Designing a nanobody against L-rhamnose mutarotase

The target is L-rhamnose mutarotase from Sphingobacterium: MDIITRKIGNVQKQHHQIVKRYCLILDLIDEKHLINEYISAHSEKNHWKEIRRGLREIGILEMEIYVYGNRLVMIVETGLDFDWEVAFSKLETLPRQVEWETKMSFFQRTKGERPDEKWLMMDRIFHLYDSEAL

The starting nanobody, numbered sequentially along its chain: QVQLQESGGGLVQPGGSLRLSCAASGSITDNMMFGWYRQPPGKQREWVATILNDDTKYYADSVKGRFAISRDNAKNTVYLQMNDLKPEDTAVYYCNALNPDRDSWGQGTQVTVSS

Computed backbone of the complex, before any changes:
């Protein structure tokens, strides 16, 4: 049986400032039941409100995580003055962040290193607007 | 770099029990997590049970309530207690590490459930 999947986008929150975007990748342990548990932990029903609150407190304007197979892609948007290393060091001090990261590490293929070290930054190889279009 | 050796298989009647062992040696870490898998005759290898490093456990639907995974860290050994065995549980049983995972499988241990 073929399943036809329509391309539908996710509605984005508008921000009243210029943003910069990070795109990062991380692999989950390639076991279907563990991938499903990870996805379930991020659902609206099961998410920890402290995690979302802490991420907004350190200055993250948007965070989305996408999954295909066992591979995650994380999109993060921030203001121009955001310093990733400083912000994520502060995150470790906020309620339940270390507890959450420890639990999530059980599903992630990489070593349980600091959160800012296990997600790998991807290169942007194409941008729709070149210098001539600006 | 971790070596895993399965044992404890055998021939058992339906409704019987067996305990499988998986001895780990070599490059063992405190963060290791393990899974049990099985390959029934003429079928592909399928997942059976998982134990995480905090002892959280998961089971395939076909074995829930009958099988129990456990570990003894002092002996670097993982166990699979199999109760109420059924003919469809007949398979070669394998263990493997999950993080880091291994690319290769050992010989396994044969479990045969037959009257």
């Amino acid at each position: 049986m073929d399943i036809i999947t329509r391309k539908i986008g996710n509605v984005q929150k508008q921000h009243h400032q210029i943003v910069k975007r990070y795109c990062l990748i991380l692999d989950l342990i390639d076991e279907k039941h563990l991938i499903n548990e990870y996805i379930s932990a991020h659902s609206e029903k099961n998410h920890w409100k402290e995690i979302r609150r802490g991420l907004r407190e350190i200055g993250i304007l948007e965070m989305e995580i996408y999954v295909y197979g066992n591979r995650l892609v994380m999109i993060v948007e921030t203001g121009l003055d955001f310093d990733w290393e400083v912000a994520f060091s502060k995150l470790e001090t906020l309620p339940r962040q270390v507890e959450w990261e420890t639990k999530m590490s059980f599903f992630q293929r990489t070593k349980g290193e600091r959160p800012d070290e296990k997600w790998l930054m991807m290169d942007r190889i194409f941008h729709l607007y070149d210098s001539e279009a600006l | 770099q971790v070596q895993l050796q399965e044992s404890g298989g055998g021939l058992v009647q339906p409704g019987g029990s067996l305990r499988l062992s998986c001895a780990a040696s070599g490059s063992i870490t405190d963060n290791m997590m393990f899974g049990w898998y099985r390959q029934p005759p003429g079928k592909q290898r399928e997942w059976v049970a998982t134990i995480l490093n905090d002892d959280t456990k998961y089971y395939a639907d076909s074995v829930k309530g009958r099988f129990a995974i456990s570990r003894d860290n002092a002996k670097n050994t993982v166990y699979l207690q199999m109760n109420d065995l059924k003919p469809e549980d007949t398979a070669v049983y394998y263990c493997n590490a999950l993080n880091p995972d291994r690319d290769s499988w050992g010989q396994g241990t044969q479990v045969t459930v037959s009257s």

Every structure and binding outcome here is computed rather than measured.

The first candidate is p.Met33Gly/p.Leu98Val. The nanobody's Met33, in CDR1, rests against target Phe106, and its Leu98, in CDR3, against target Glu31. Predicted affinity falls sharply, and no reliable pose emerges. Both side chains shrink, which may leave gaps at the interface.

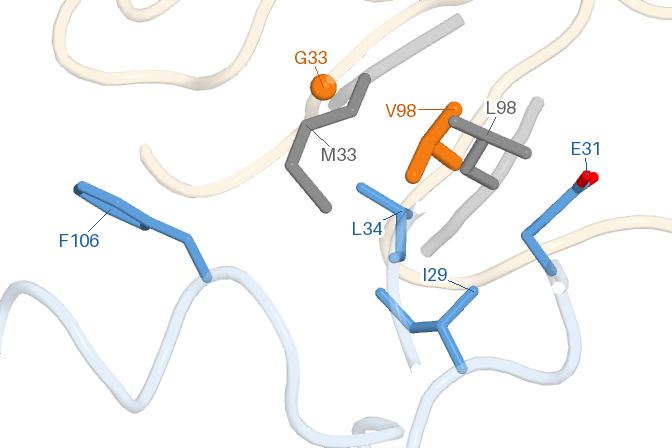
Positions of p.Met33Gly/p.Leu98Val with target Ile29, Glu31, Leu34 and Phe106, showing old side chains in gray, new ones in orange and target residues in blue. Here and below, any dashes link polar atoms that lie close in one sampled model; the text counts only contacts that most of the models share.

Next comes p.Lys57Gln/p.Asn99Gly/p.Arg102Val. Of the three, only Asn99 has steady contacts, touching target Ile29 and Arg109 and hydrogen bonding to the Gln108 backbone. This is a much poorer predicted binder, with no dependable placement. Losing the Asn99 side chain is a plausible cause.

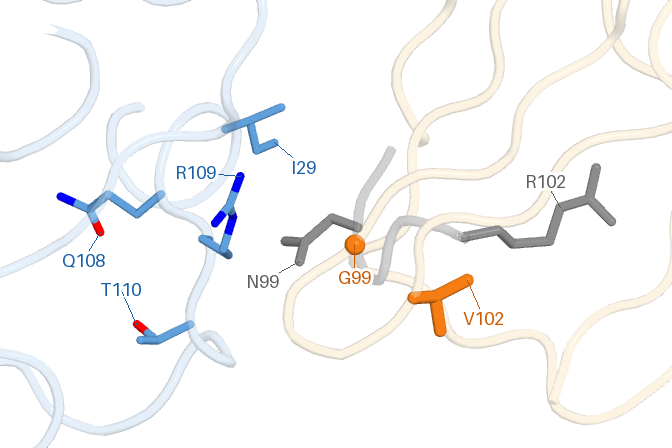
p.Asn99Gly/p.Arg102Val overlaid on the earlier pose, with target Ile29, Gln108 and Arg109.

In p.Asn31Asp/p.Leu52Phe, Asn31 starts without a steady partner, while Leu52 in CDR2 lies against target Phe106. Computed binding goes down steeply, and the pose becomes uncertain. Leucine's shape may suit that ring better than phenylalanine's does.

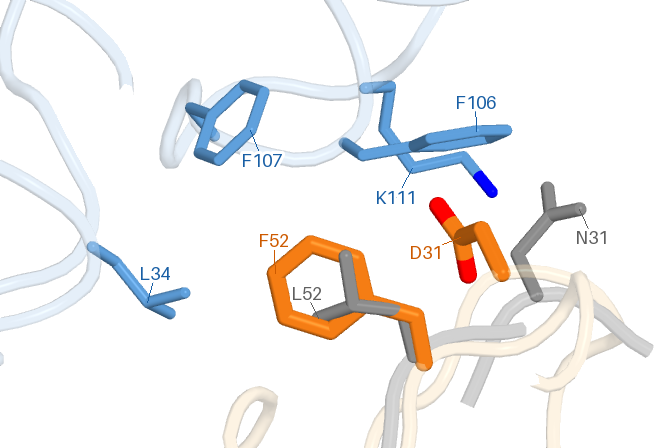
p.Asn31Asp/p.Leu52Phe overlaid on the earlier pose, with target Phe106 and Phe107.

Candidate p.Leu98Arg/p.Asn99Arg replaces the CDR3 neighbors that touch target Glu31 (Leu98) and Ile29, Gln108 and Arg109 (Asn99). The pair is predicted to impair binding. Without a trustworthy pose the cause is unclear, though two added positive charges near Arg109 could be too many.

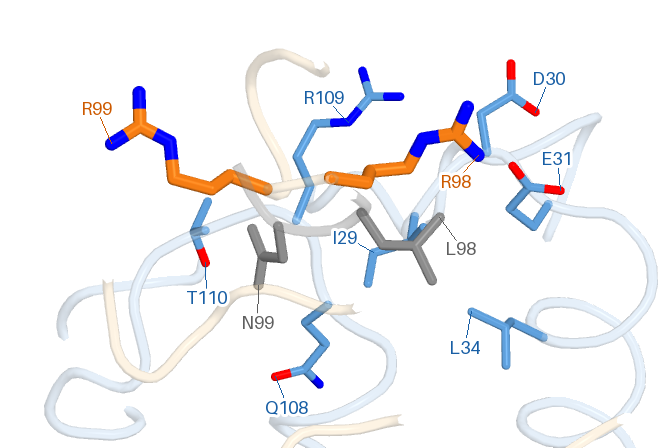
p.Leu98Arg/p.Asn99Arg overlaid on the earlier pose, with target Glu31, Gln108 and Arg109.

With p.Asn31Arg/p.Leu52Trp/p.Asn99Tyr, the changes fall on uninvolved Asn31, on Leu52 against target Phe106, and on Asn99 beside target Gln108 and Arg109. The set is predicted to be highly damaging and yields no convincing complex. All three replacements are larger, so crowding is possible.

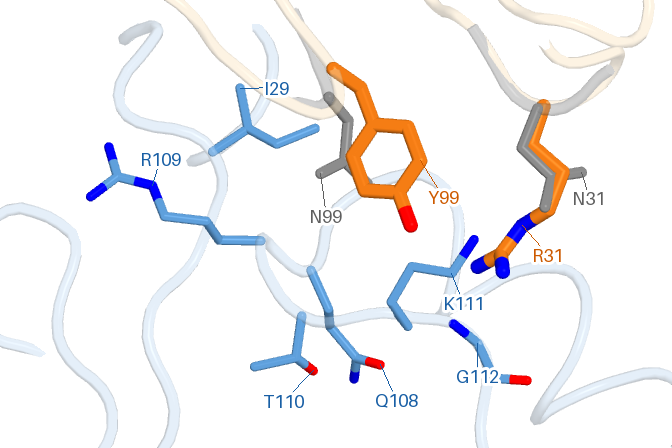
p.Asn31Arg/p.Asn99Tyr overlaid on the earlier pose, with target Ile29, Gln108 and Arg109.

Candidate p.Met33Leu/p.Thr50Asn/p.Tyr58Phe alters three contact residues. Met33 touches target Phe106, Thr50 hydrogen bonds to His33, and Tyr58 leans on His33, Leu34 and Glu37. Predicted affinity falls, and the model cannot place the nanobody confidently. Even these modest changes may upset the fit around target His33 or Phe106.

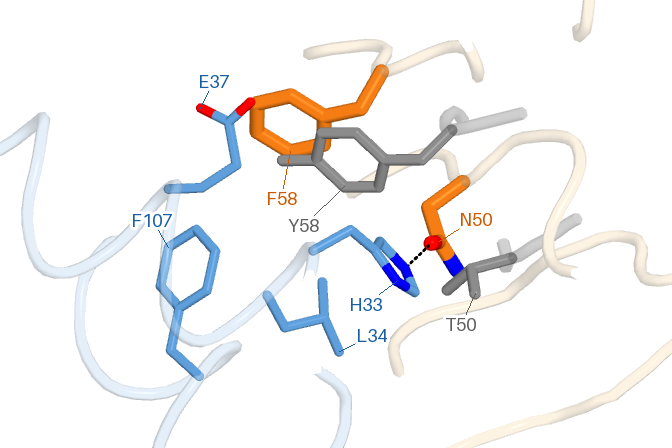
p.Thr50Asn/p.Tyr58Phe with target His33, Leu34 and Glu37.

In p.Asn53Ala/p.Lys57Ile/p.Leu98Arg, Asn53 begins against target Phe106, Lys57 has no steady contact, and Leu98 touches target Glu31. The combination is predicted to be advantageous and becomes the running best. Arg98 forms a salt bridge with Glu31 and reaches Ile29, despite lying near the positive Arg109. Ala53 still meets Phe106, and Ile57 stays uninvolved.

The pose also shifts. Nanobody Asp54 gains a salt bridge to Lys103, Trp47 a hydrogen bond to His33, and Met33 contact with Leu34. Meanwhile Tyr58 leaves Leu34, and Asn99 loses Ile29 and Gln108. Charge pairing probably helps, but Arg98 cannot take sole credit: alongside Arg99, it gave a poorer predicted binder.

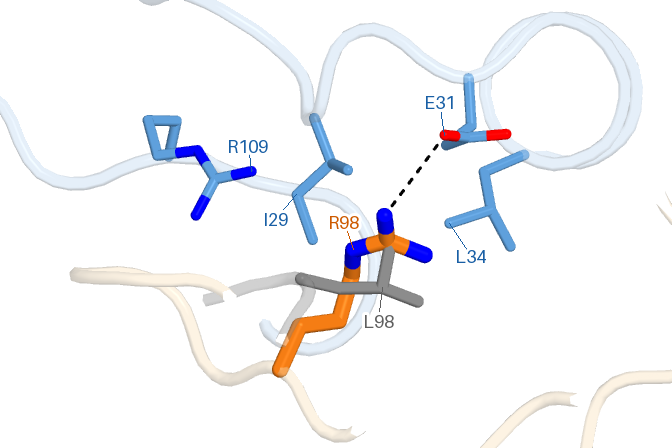
p.Leu98Arg with target Ile29, Glu31, Leu34 and Arg109.

On this new background comes p.Ile28Val/p.Asn99Gly/p.Arg102Asp. Ile28 has no steady contact, Asn99 now bonds through its backbone to target Arg109, and Arg102 grazes that residue. Computed binding goes down. None of the new residues holds a contact, and nanobody Pro100 loses its backbone hydrogen bonds to Arg109 and Thr110. A flexible glycine may loosen CDR3, although Asp102 could also contribute.

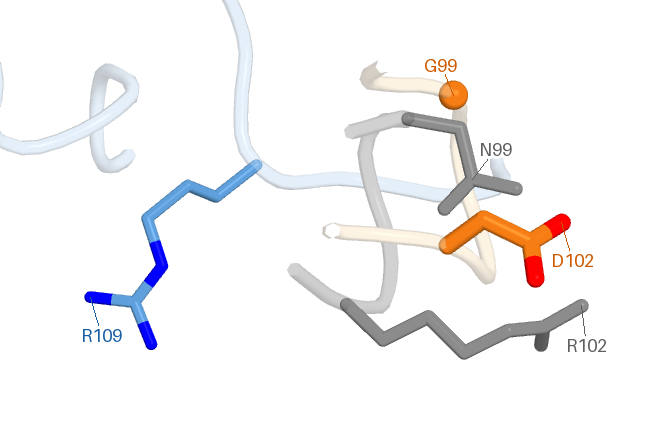
p.Asn99Gly/p.Arg102Asp with target Arg109.

Candidate p.Asp54Trp/p.Arg98Leu/p.Arg102Trp changes Asp54, paired with target Lys103 and touching Phe106; Arg98, paired with Glu31; and Arg102, at the edge of Arg109. It is a far poorer predicted binder with no settled pose. Removing both salt bridges is a likely reason, and two bulky tryptophans may add to it.

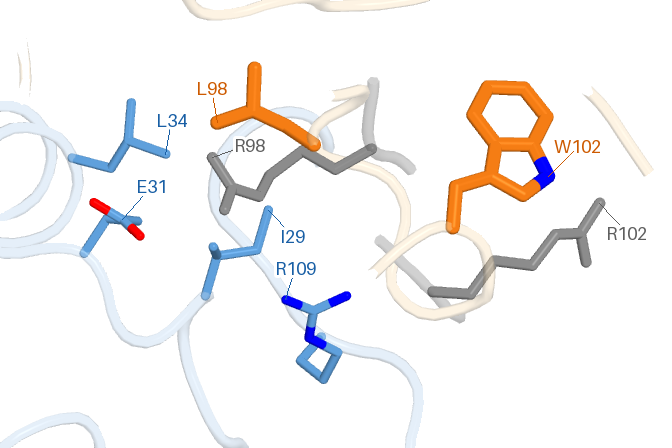
p.Arg98Leu/p.Arg102Trp overlaid on the earlier pose, with target Ile29, Glu31 and Arg109.

For p.Leu52Thr/p.Arg98Phe, the outgoing Leu52 contacts target Phe106 and Phe107, and Arg98 contacts Ile29 and Glu31. These substitutions are predicted to impair binding severely, leaving the placement unresolved. Threonine offers the aromatic rings less nonpolar surface, and phenylalanine cannot pair with glutamate's charge, so either could be responsible.

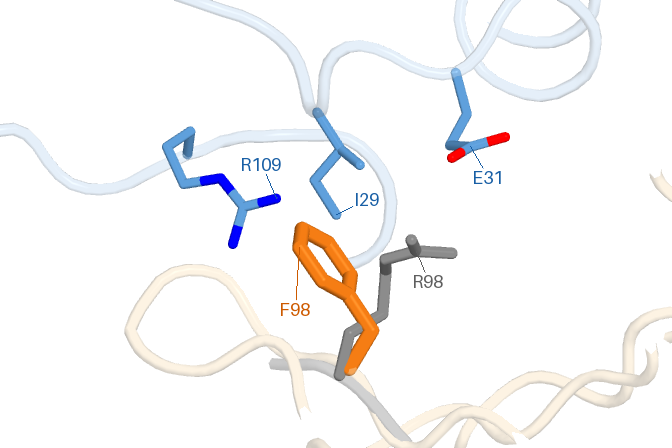
p.Arg98Phe overlaid on the earlier pose, with target Ile29, Glu31 and Arg109.

Candidate p.Ile28Val/p.Ala53Gly trims Ile28, which has no steady partner, and Ala53, which sits against target Phe106. Predicted affinity rises, making this the running best. Val28 remains uninvolved, Gly53 only brushes Phe106, and nanobody Asp101 loses a hydrogen bond to Thr110. The contacts do not explain the gain.

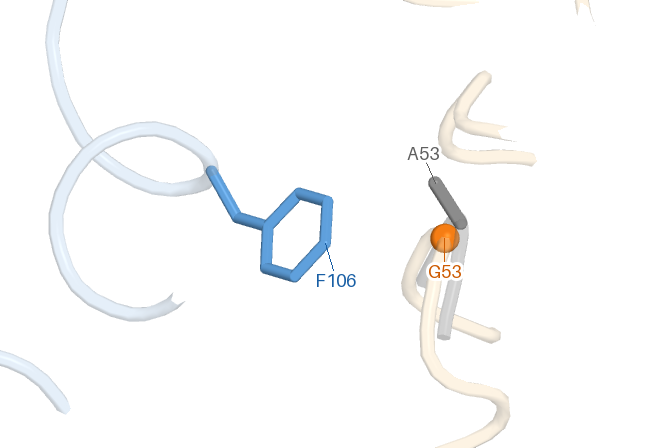
p.Ala53Gly with target Phe106.

Next is p.Met33Gln/p.Gly53Met/p.Asp101Thr. Met33 lies against target Leu34 and Phe106, Gly53 skims Phe106, and Asp101 lightly touches Arg109, Thr110 and Lys111. Computed binding goes down sharply, despite several new contacts. Gln33 keeps Leu34 and hydrogen bonds to the Phe106 backbone, Met53 meets Phe106, and Thr101 reaches Gly112 and bonds to Glu113. Nanobody Pro100 settles against Ser105 and Thr110, but Tyr37 loses its hydrogen bond to Glu31. The additions apparently cannot offset that loss, a more polar position 33, or the missing negative charge.

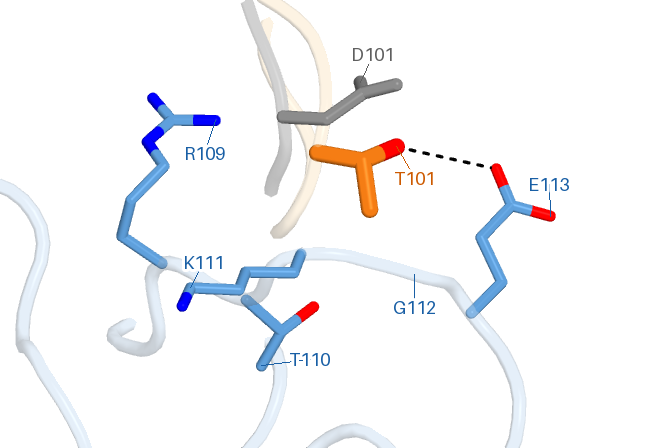
p.Asp101Thr with target Arg109, Thr110, Lys111, Gly112 and Glu113.

In p.Leu52Phe/p.Pro100Ile/p.Asp101Glu, Leu52 starts against target Phe106 and Phe107, Pro100 makes backbone hydrogen bonds to Arg109 and Thr110, and Asp101 grazes that same loop. The trio is predicted to be very damaging, and no firm pose results. Proline's rigidity may hold CDR3 in shape, though Phe52 is again a suspect.

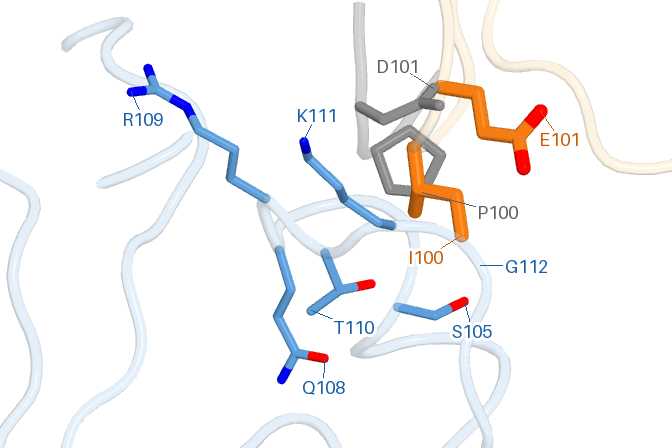
p.Pro100Ile/p.Asp101Glu with target Arg109, Thr110 and Lys111.

Candidate p.Asn31Ile/p.Gly53Ala/p.Asp55Gly changes two residues that just reach target Phe106, Asn31 and Gly53, plus Asp55, which has no steady contact. It is a better predicted binder and takes over as the running best. Ala53 rests on Phe106 again and nanobody Met32 joins it, while Ile31 and Gly55 have no lasting partners. Fuller coverage of the ring may help. Since an earlier gain came with the reverse change at 53, alanine's value may depend on its neighbors.

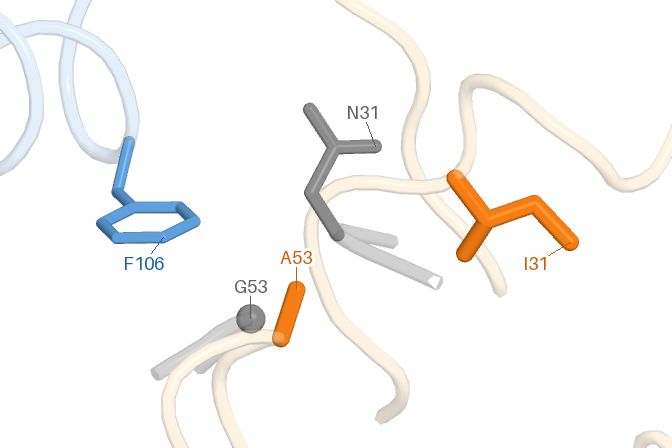
p.Asn31Ile/p.Gly53Ala with target Phe106.

With p.Leu52Ile/p.Thr56Asn/p.Asp101Ser, the starting contacts are Leu52 on target Phe106, Thr56 hydrogen bonded to Lys103, and Asp101 lightly on Arg109 and Thr110. Predicted affinity falls a long way. Ile52 touches both Phe106 and Phe107, and Ser101 keeps the light contacts, but Asn56 only grazes Lys103. The lost hydrogen bond may matter, as may isoleucine's different branching or the removed charge.

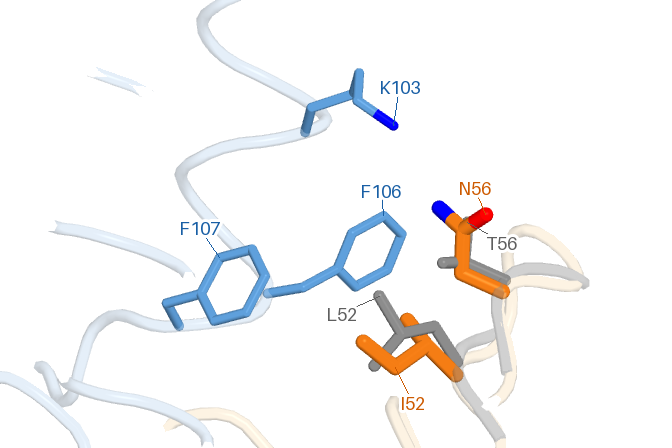
p.Leu52Ile/p.Thr56Asn with target Lys103, Phe106 and Phe107.

The best design overall carries p.Ile28Val/p.Asn31Ile/p.Asn53Ala/p.Asp55Gly/p.Lys57Ile/p.Leu98Arg. It has a confidently modelled interface and is a far better predicted binder than the start.

Its sequence is: QVQLQESGGGLVQPGGSLRLSCAASGSVTDIMMFGWYRQPPGKQREWVATILADGTIYYADSVKGRFAISRDNAKNTVYLQMNDLKPEDTAVYYCNARNPDRDSWGQGTQVTVSS

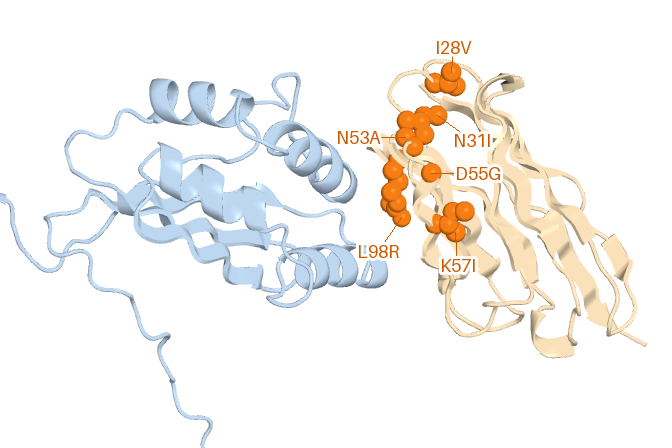
The whole final complex, with the target in pale blue, the nanobody in pale orange and side chains that differ from the start as orange spheres.

The predictions favor a nonpolar cradle for target Phe106, built from nanobody Met32, Met33, Leu52 and a small residue at 53. Around it they favor matched charges and hydrogen bonds: Arg98 and Tyr37 for target Glu31, Asp54 and Thr56 for Lys103, Trp47 and Thr50 for His33, and Asp103 for Arg109. Tyr58 covers target Glu37 and Phe107, while the backbone at Asn99 and Pro100 holds the loop bearing Arg109 and Thr110.

They disfavor replacing Met33, Leu52, Asn99 or Asp101, since every candidate that did so was a poorer predicted binder. The same goes for giving up Arg98's salt bridge or adding bulky aromatics at the positions tried. Substitutions always came in groups, so these preferences remain inferences rather than isolated effects.